Interviewer: How does a binder cover exposed hydrophobic side chains while accommodating the charges beside them? That is the problem at this site on cell division protein FtsZ from Enterobacteriaceae.

The target sequence is: MFRWPGDIGRHEDEMTNYGTTTLPRTSVVPGMLVKYQGRTYRASANVGKGLYLFTLFERLRTTNDEIEVYLNQHGKPATH

The starting nanobody is: EVQLVESGGGLVQPGGSLTLSCAASGFTVSSMDMAWYRQAPGKKRELVAGIEILGGTIYMDSVKGRFTISRDNAKNSVYLQMNSLRAEDTAVYYCATLIYSNGRSPAYLGAYELWGQGTLVTVSS

Predicted complex (target, then binder):
Amino acid sequence: MFRWPGDIGRHEDEMTNYGTTTLPRTSVVPGMLVKYQGRTYRASANVGKGLYLFTLFERLRTTNDEIEVYLNQHGKPATH
Amino acid sequence: EVQLVESGGGLVQPGGSLTLSCAASGFTVSSMDMAWYRQAPGKKRELVAGIEILGGTIYMDSVKGRFTISRDNAKNSVYLQMNSLRAEDTAVYYCATLIYSNGRSPAYLGAYELWGQGTLVTVSS
Repeated sequence: MFRWPGDIGRHEDEMTNYGTTTLPRTSVVPGMLVKYQGRTYRASANVGKGLYLFTLFERLRTTNDEIEVYLNQHGKPATH
Repeated sequence: EVQLVESGGGLVQPGGSLTLSCAASGFTVSSMDMAWYRQAPGKKRELVAGIEILGGTIYMDSVKGRFTISRDNAKNSVYLQMNSLRAEDTAVYYCATLIYSNGRSPAYLGAYELWGQGTLVTVSS
């Protein structure tokens, strides 16, 4: 059967890159997907010491005032 | 319930090739960071290759150009194609991912590592 290109495949397309936007670091919440130094991280804790970012491979902390986050299909910050 | 199972390891001569497979159950690989690690006797476990949520790949320097990580969403599996194998590649190879609380938001305290049992690769004359 021919695979429908959209509705049936939407869960696969949830990871599609719909662009990014820049937010103040204080606006980043856990689960947002963050573009940092050319790579994709998930946001975790955002506390006085900074915003913590992680992947399976590494964890890091940033104190940058502005954070680039990926957008979902509705133009809002994507979360995972 | 959630599980990773590696296969494809074996004995191979230097210069040879092997394909390792990692089958996932209980979750889908398409929305996960996935990685292959290896551990040789007496050494620390080290990252070999990784594939990010959006498809980006990373490799340790010593395997770049020889190994390729890939993901097959239809088979819910991740692969490591290993070419030009060397004796130094001898190790137990593990597939790994992070499992998140509720499968949605990765709270720092809610994430845990899921590992397979490993598959042995021996490169010897």

Designer: Every structure and outcome here comes from computation, not measurement. Numbering is sequential along each chain and follows no antibody scheme. Initially, the binder's Asp33, Ala35, Leu47, Ile58 and Leu98 cover a patch formed by target Phe54, Leu56 and Phe57, while binder Glu52 pairs with target Arg39. Each step is compared with the parent sequence, the best design so far.

Interviewer: Which way does affinity move with A35R?

Designer: Sharply downward, in the prediction. Binder Ala35 in CDR1 rests against target Leu56 and Phe57, and with arginine no reliable pose emerges. A long, charged side chain probably cannot fit against that hydrophobic pair.

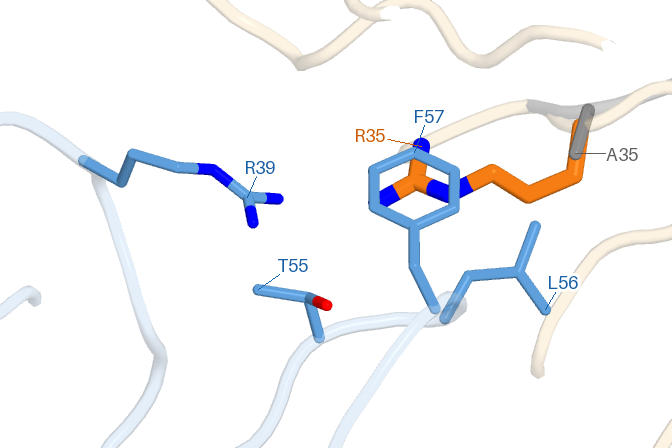
A35R laid onto the parent's pose, with the old side chain gray, the new one orange, and target Arg39, Thr55, Leu56 and Phe57 blue. Here and below, any dashes link polar atoms that lie close in one sampled model; some don't hold up in repeat predictions, and the text doesn't count them.

Interviewer: How would L98F change the interaction?

Designer: It is predicted to weaken it. Binder Leu98 in CDR3 lies against target Phe54 and Leu56, and phenylalanine leaves the binder's placement uncertain. Both are hydrophobic, so the rigid ring's shape is the likely problem.

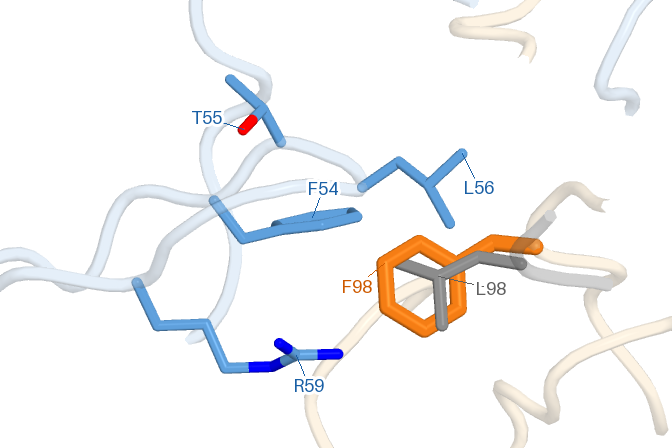
L98F with target Phe54, Thr55, Leu56 and Arg59.

Interviewer: Following Y100W, how does the binder compare with the parent sequence?

Designer: It is expected to bind comparably, so tyrosine stays. Either ring at this CDR3 position meets target Arg42 and Phe54. Tryptophan loses the hydrogen bond to Arg42, the pose shifts, and binder Asp33 reaches target Thr55. Ring packing may matter more than that bond.

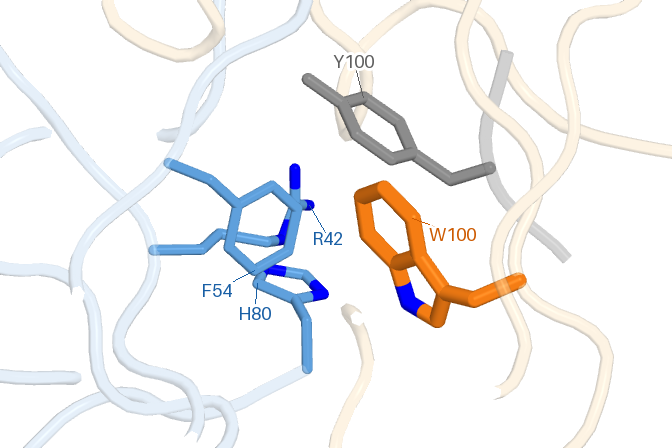
Y100W with target Arg42, Phe54 and His80.

Interviewer: For G50W, what is the direction of any change?

Designer: Downward: modelled binding deteriorates severely. Binder Gly50 in CDR2 just grazes target Phe57, and the variant has no dependable pose. There is probably no room for an indole.

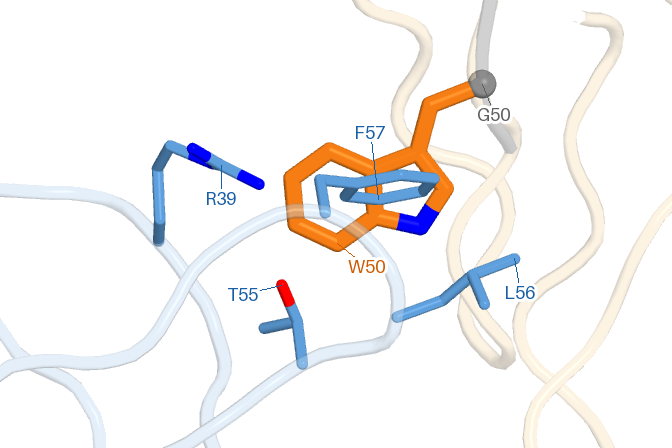
G50W laid onto the parent's pose, with target Arg39, Thr55, Leu56 and Phe57.

Interviewer: Does binding rise after P106R?

Designer: Yes, predicted binding rises, and this becomes the parent sequence. Binder Pro106 in CDR3 has no lasting contact, and arginine only brushes target Pro30. But the pose shifts: binder Leu109 gains a backbone-to-backbone hydrogen bond with target Ser44 and packing against target Phe54, while binder Asp33 meets target Phe57. Binder Tyr100 loses its hydrogen bond to target Arg42. The benefit looks indirect, perhaps because removing proline lets the loop settle differently.

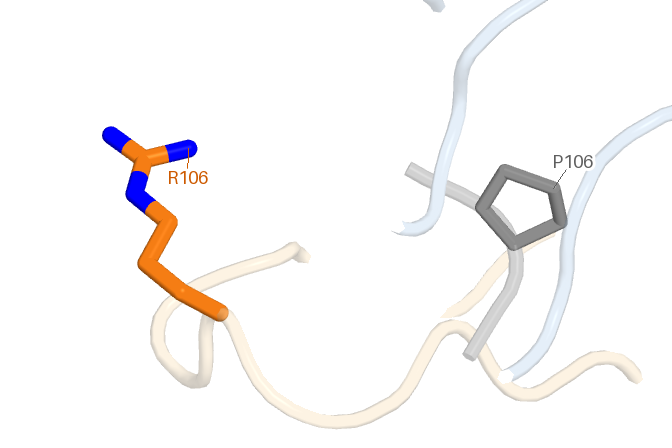
P106R, with no target residue close enough to draw.

Interviewer: Give me a call on N102D: keep, cut, or indifferent?

Designer: Cut; computed binding worsens. Neither asparagine nor aspartate at this CDR3 position holds a target contact, so the contacts don't explain the loss.

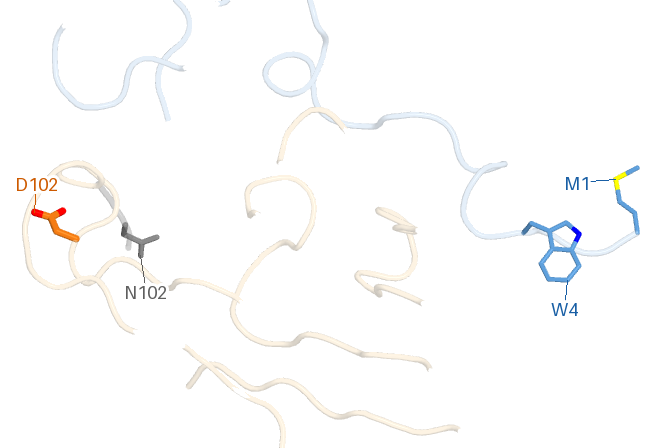
N102D with target Met1 and Trp4.

Interviewer: Where does affinity go with S31T+Y108F?

Designer: Downward, by prediction. In CDR1, binder Thr31 replaces serine's light contacts with packing against target Met15 and His80 and a backbone hydrogen bond to target Arg42. In CDR3, binder Phe108 loses tyrosine's faint contact with target Ala45. The pose shifts, and binder Leu109 loses its backbone bond with target Ser44. That may outweigh the gains, but neither substitution can be blamed alone.

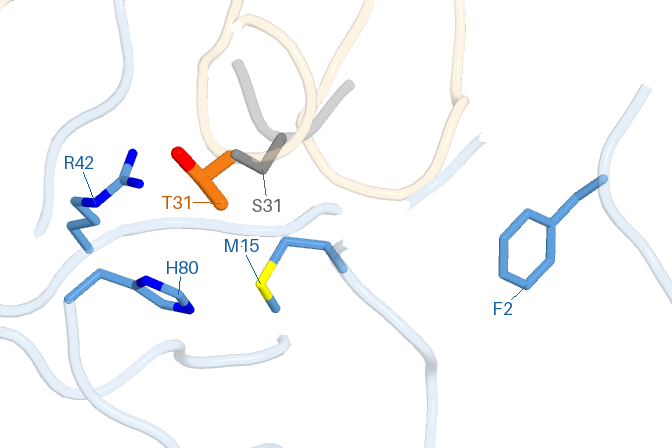
S31T with target Phe2, Met15, Arg42 and His80.

Interviewer: What would E52D do to the interaction?

Designer: It would weaken it greatly, the prediction says. Binder Glu52 in CDR2 lies against target Arg39 and forms a salt bridge with it. Aspartate, in a shifted pose, merely skims target Thr40 and Phe57. The charge is unchanged, but a chain one carbon shorter apparently cannot reach its partner.

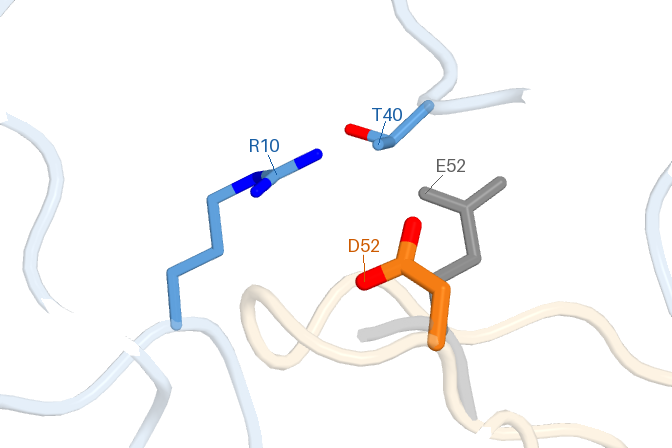
E52D with target Arg10 and Thr40.

Interviewer: How does S30D+M32H compare with the parent sequence?

Designer: It is predicted to bind better, and both CDR1 substitutions carry forward. Binder position 30 lightly touches target Asp13, Glu14 and Met15 before and after, while position 32 has no stable contact either way. Binder Ser31 gains a backbone hydrogen bond to target Arg42, and binder Glu52 loses packing against target Arg39 but keeps the salt bridge. The loop may sit better, though neither substitution is isolated.

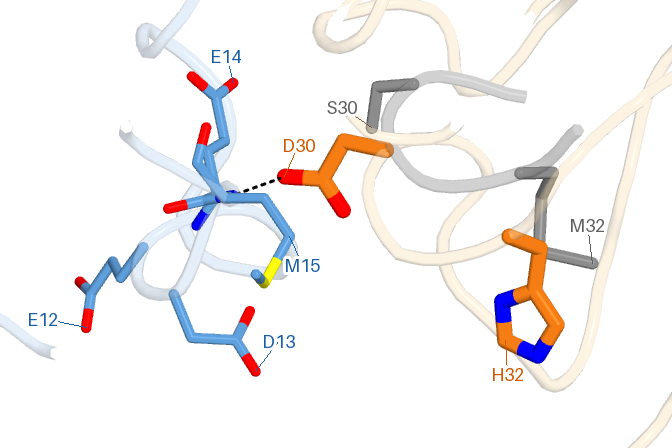
S30D+M32H with target Glu12, Asp13, Glu14 and Met15.

Interviewer: For L109N, which direction does binding take?

Designer: Downward: predicted binding deteriorates heavily. Binder Leu109 in CDR3 contacts target Phe54 and His80 and pairs its backbone with target Ser44. Asparagine keeps none of this, the pose moves, and binder Ala111 also leaves Phe54. The hydrophobic side chain probably anchors this stretch of loop.

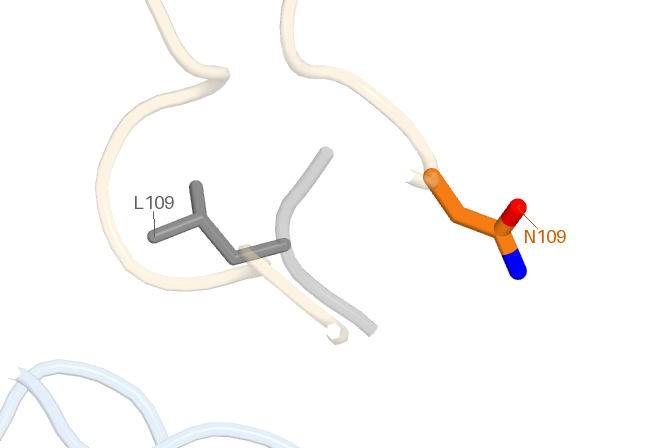
L109N, with no target residue near enough to show.

Interviewer: Does E52Q raise binding?

Designer: No, computed binding falls. Glutamine trades the salt bridge with target Arg39 for a hydrogen bond to the backbone of target Thr40, and binder Asp33 loses its packing against target Phe57. Together with E52D, this suggests that the position needs both length and charge.

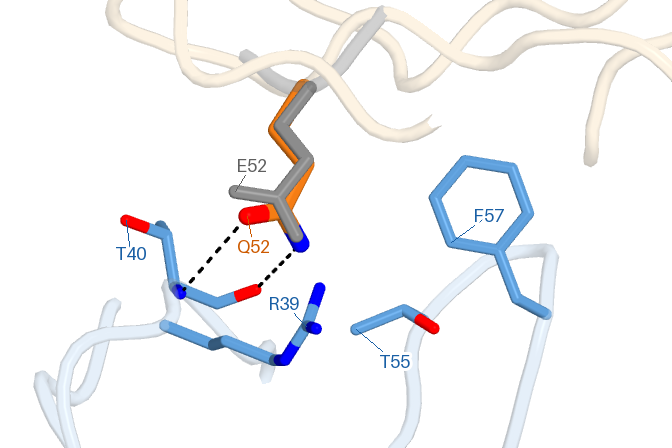
E52Q with target Arg39, Thr40, Thr55 and Phe57.

Interviewer: Keep, cut, or indifferent on I58R?

Designer: Keep; modelled binding improves, making this the parent sequence. Binder Ile58 in CDR2 leans on target Phe57. Arginine preserves that contact, adds a salt bridge with target Glu58 and lies against target Arg39. Binder Glu52 also gains a hydrogen bond to the backbone of target Thr40. The new bridge plausibly outweighs the repulsion between the two arginines.

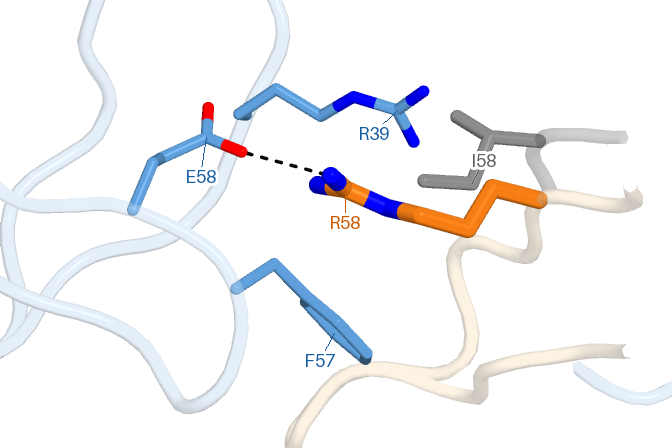
I58R with target Arg39, Phe57 and Glu58.

Interviewer: Which way does M34W move affinity?

Designer: Downward, as computed. Methionine and tryptophan at this CDR1 position both make only glancing contact with target Leu56 and Phe57, so the interface offers no explanation. The larger ring might disturb the nanobody's own core.

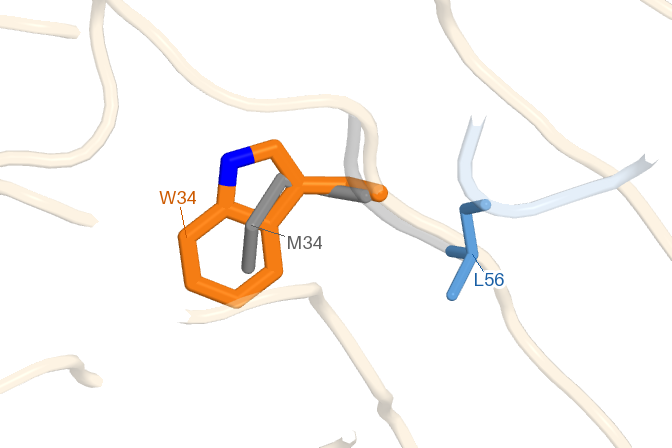
M34W with target Leu56.

Interviewer: How would N102L affect the interaction?

Designer: The prediction shows little change, so the parent sequence stands. Leucine grazes target Pro30, where asparagine makes no consistent contact. Binder Leu109 adds packing against target Arg42 and a backbone hydrogen bond to target Ser44, apparently without much benefit.

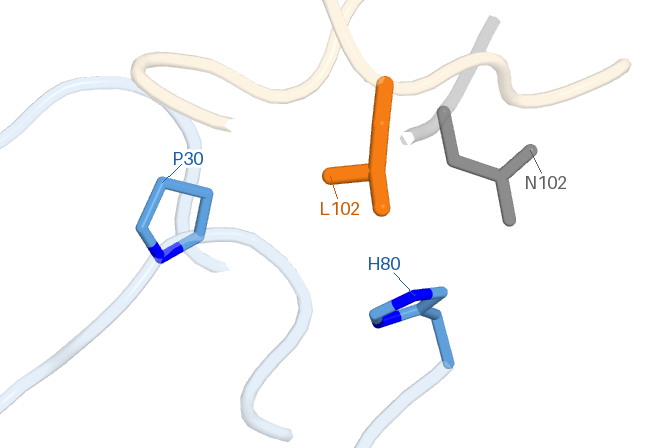
N102L with target Pro30 and His80.

Interviewer: Following N102Y, how does the binder compare?

Designer: It is expected to bind better, and it becomes the parent sequence. Unlike asparagine, binder Tyr102 settles against target Pro30, Gly31 and His80 and hydrogen-bonds to the His80 backbone. Binder Leu109 gives up His80 but makes the same gains as with N102L. Tyrosine's own contacts, which neither leucine nor aspartate matches, therefore probably make the difference.

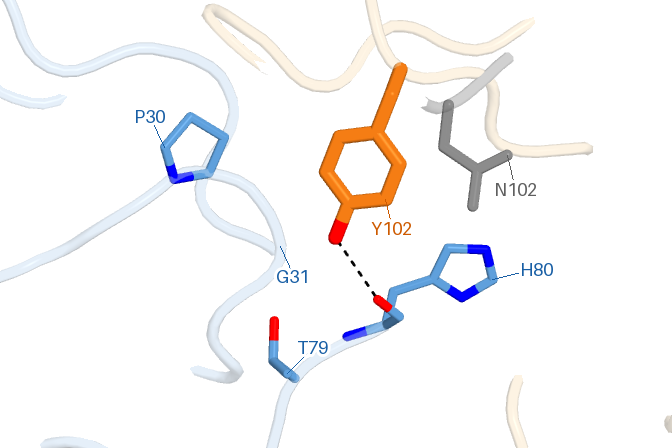
N102Y with target Pro30, Gly31, Thr79 and His80.

Interviewer: What is the direction of any change with L109Q?

Designer: Steeply downward, in the modelled binding. Glutamine loses leucine's packing against target Arg42 and Phe54 and its hydrogen bonds with target Ser44. In the shifted pose, binder Tyr108 moves onto Ser44 and Phe54, but binder Ile53, Leu54 and Tyr100 each lose some packing. As with asparagine, a polar amide seems a poor replacement for a hydrophobic anchor.

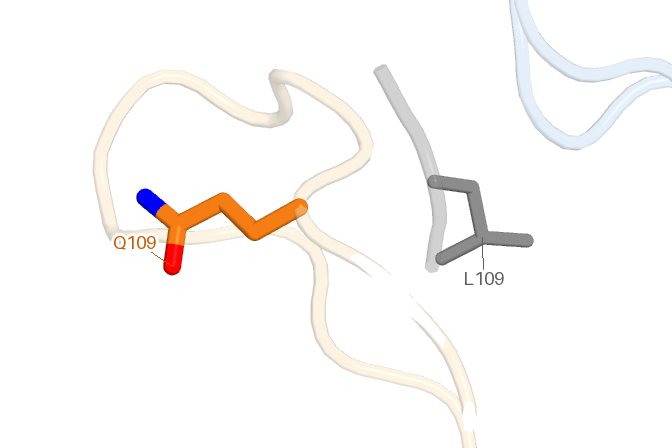
L109Q, with no target residue within drawing distance.

Interviewer: Does binding rise with R58F?

Designer: No, it is predicted to fall. Phenylalanine still contacts target Phe57 and removes the like charge near target Arg39, but forfeits the salt bridge with target Glu58. Binder Leu109 also loses its packing against target Arg42. This supports the idea that arginine's charge helps here.

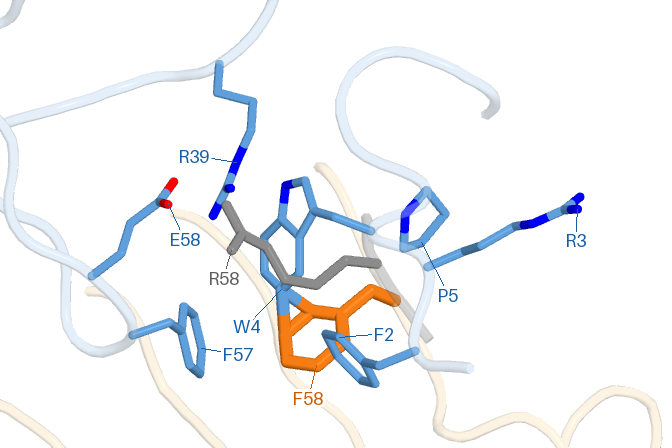
R58F with target residues including Arg39, Phe57 and Glu58.

Interviewer: Your call on G50A: keep, cut, or indifferent?

Designer: Cut; predicted binding worsens. Alanine presses against target Phe57, which glycine hardly reaches, and binder Arg58 gains packing against target Arg39. However, binder Asp33 loses Phe57, and binder Leu109 loses packing against target Arg42 and a hydrogen bond to target Ser44. Given G50W, even a methyl group may crowd this spot.

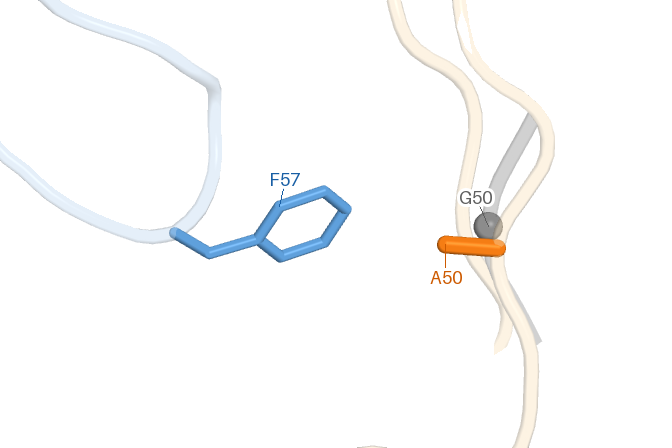
G50A with target Phe57.

Interviewer: Which direction does affinity move with R106Y?

Designer: Nowhere; predicted affinity stays about level, and arginine remains. Both side chains brush target Pro30, and only arginine's faint contact with target His80 disappears. That fits the idea that P106R helps mainly by removing proline.

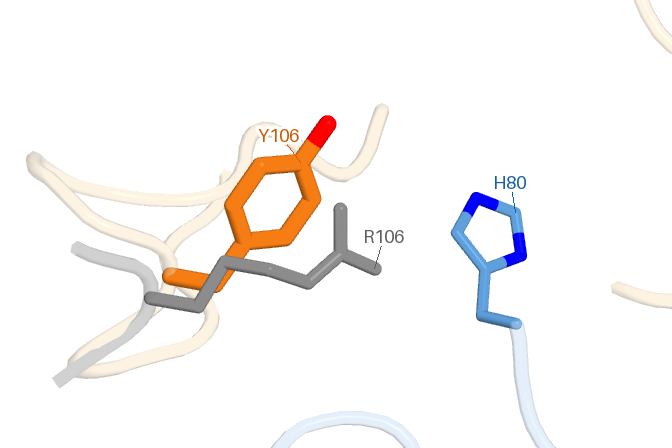
R106Y with target His80.

Interviewer: Which design ranks highest overall?

Designer: The one carrying S30D+M32H+I58R+N102Y+P106R. It is predicted to bind far better than the start, with a confidently modelled interface.

Its sequence is: EVQLVESGGGLVQPGGSLTLSCAASGFTVDSHDMAWYRQAPGKKRELVAGIEILGGTRYMDSVKGRFTISRDNAKNSVYLQMNSLRAEDTAVYYCATLIYSYGRSRAYLGAYELWGQGTLVTVSS

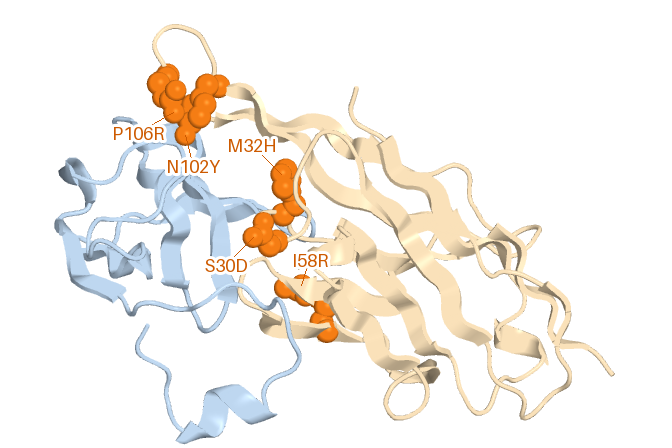
The whole final complex, with the target pale blue, the binder pale orange, and side chains that differ from the start as orange spheres.

Interviewer: What does this target want from a binder?

Designer: The predictions favor closely fitted hydrophobic cover for target Phe54, Leu56 and Phe57. On the binder, that means small Ala35 and Gly50, leucines at 98 and 109, and an aromatic ring at 100, with Leu109 also pairing its backbone with target Ser44. Around that patch, they favor binder Glu52 for target Arg39, binder Arg58 for target Glu58, and binder Tyr102 against target Pro30, Gly31 and His80. The binder's loops appear to benefit from Asp30 and His32 together, and from arginine or tyrosine in place of Pro106.

They disfavor extra bulk at binder positions 34, 35, 50 and 98, a shorter or neutral side chain at 52, aspartate at 102, and polar amides at 109.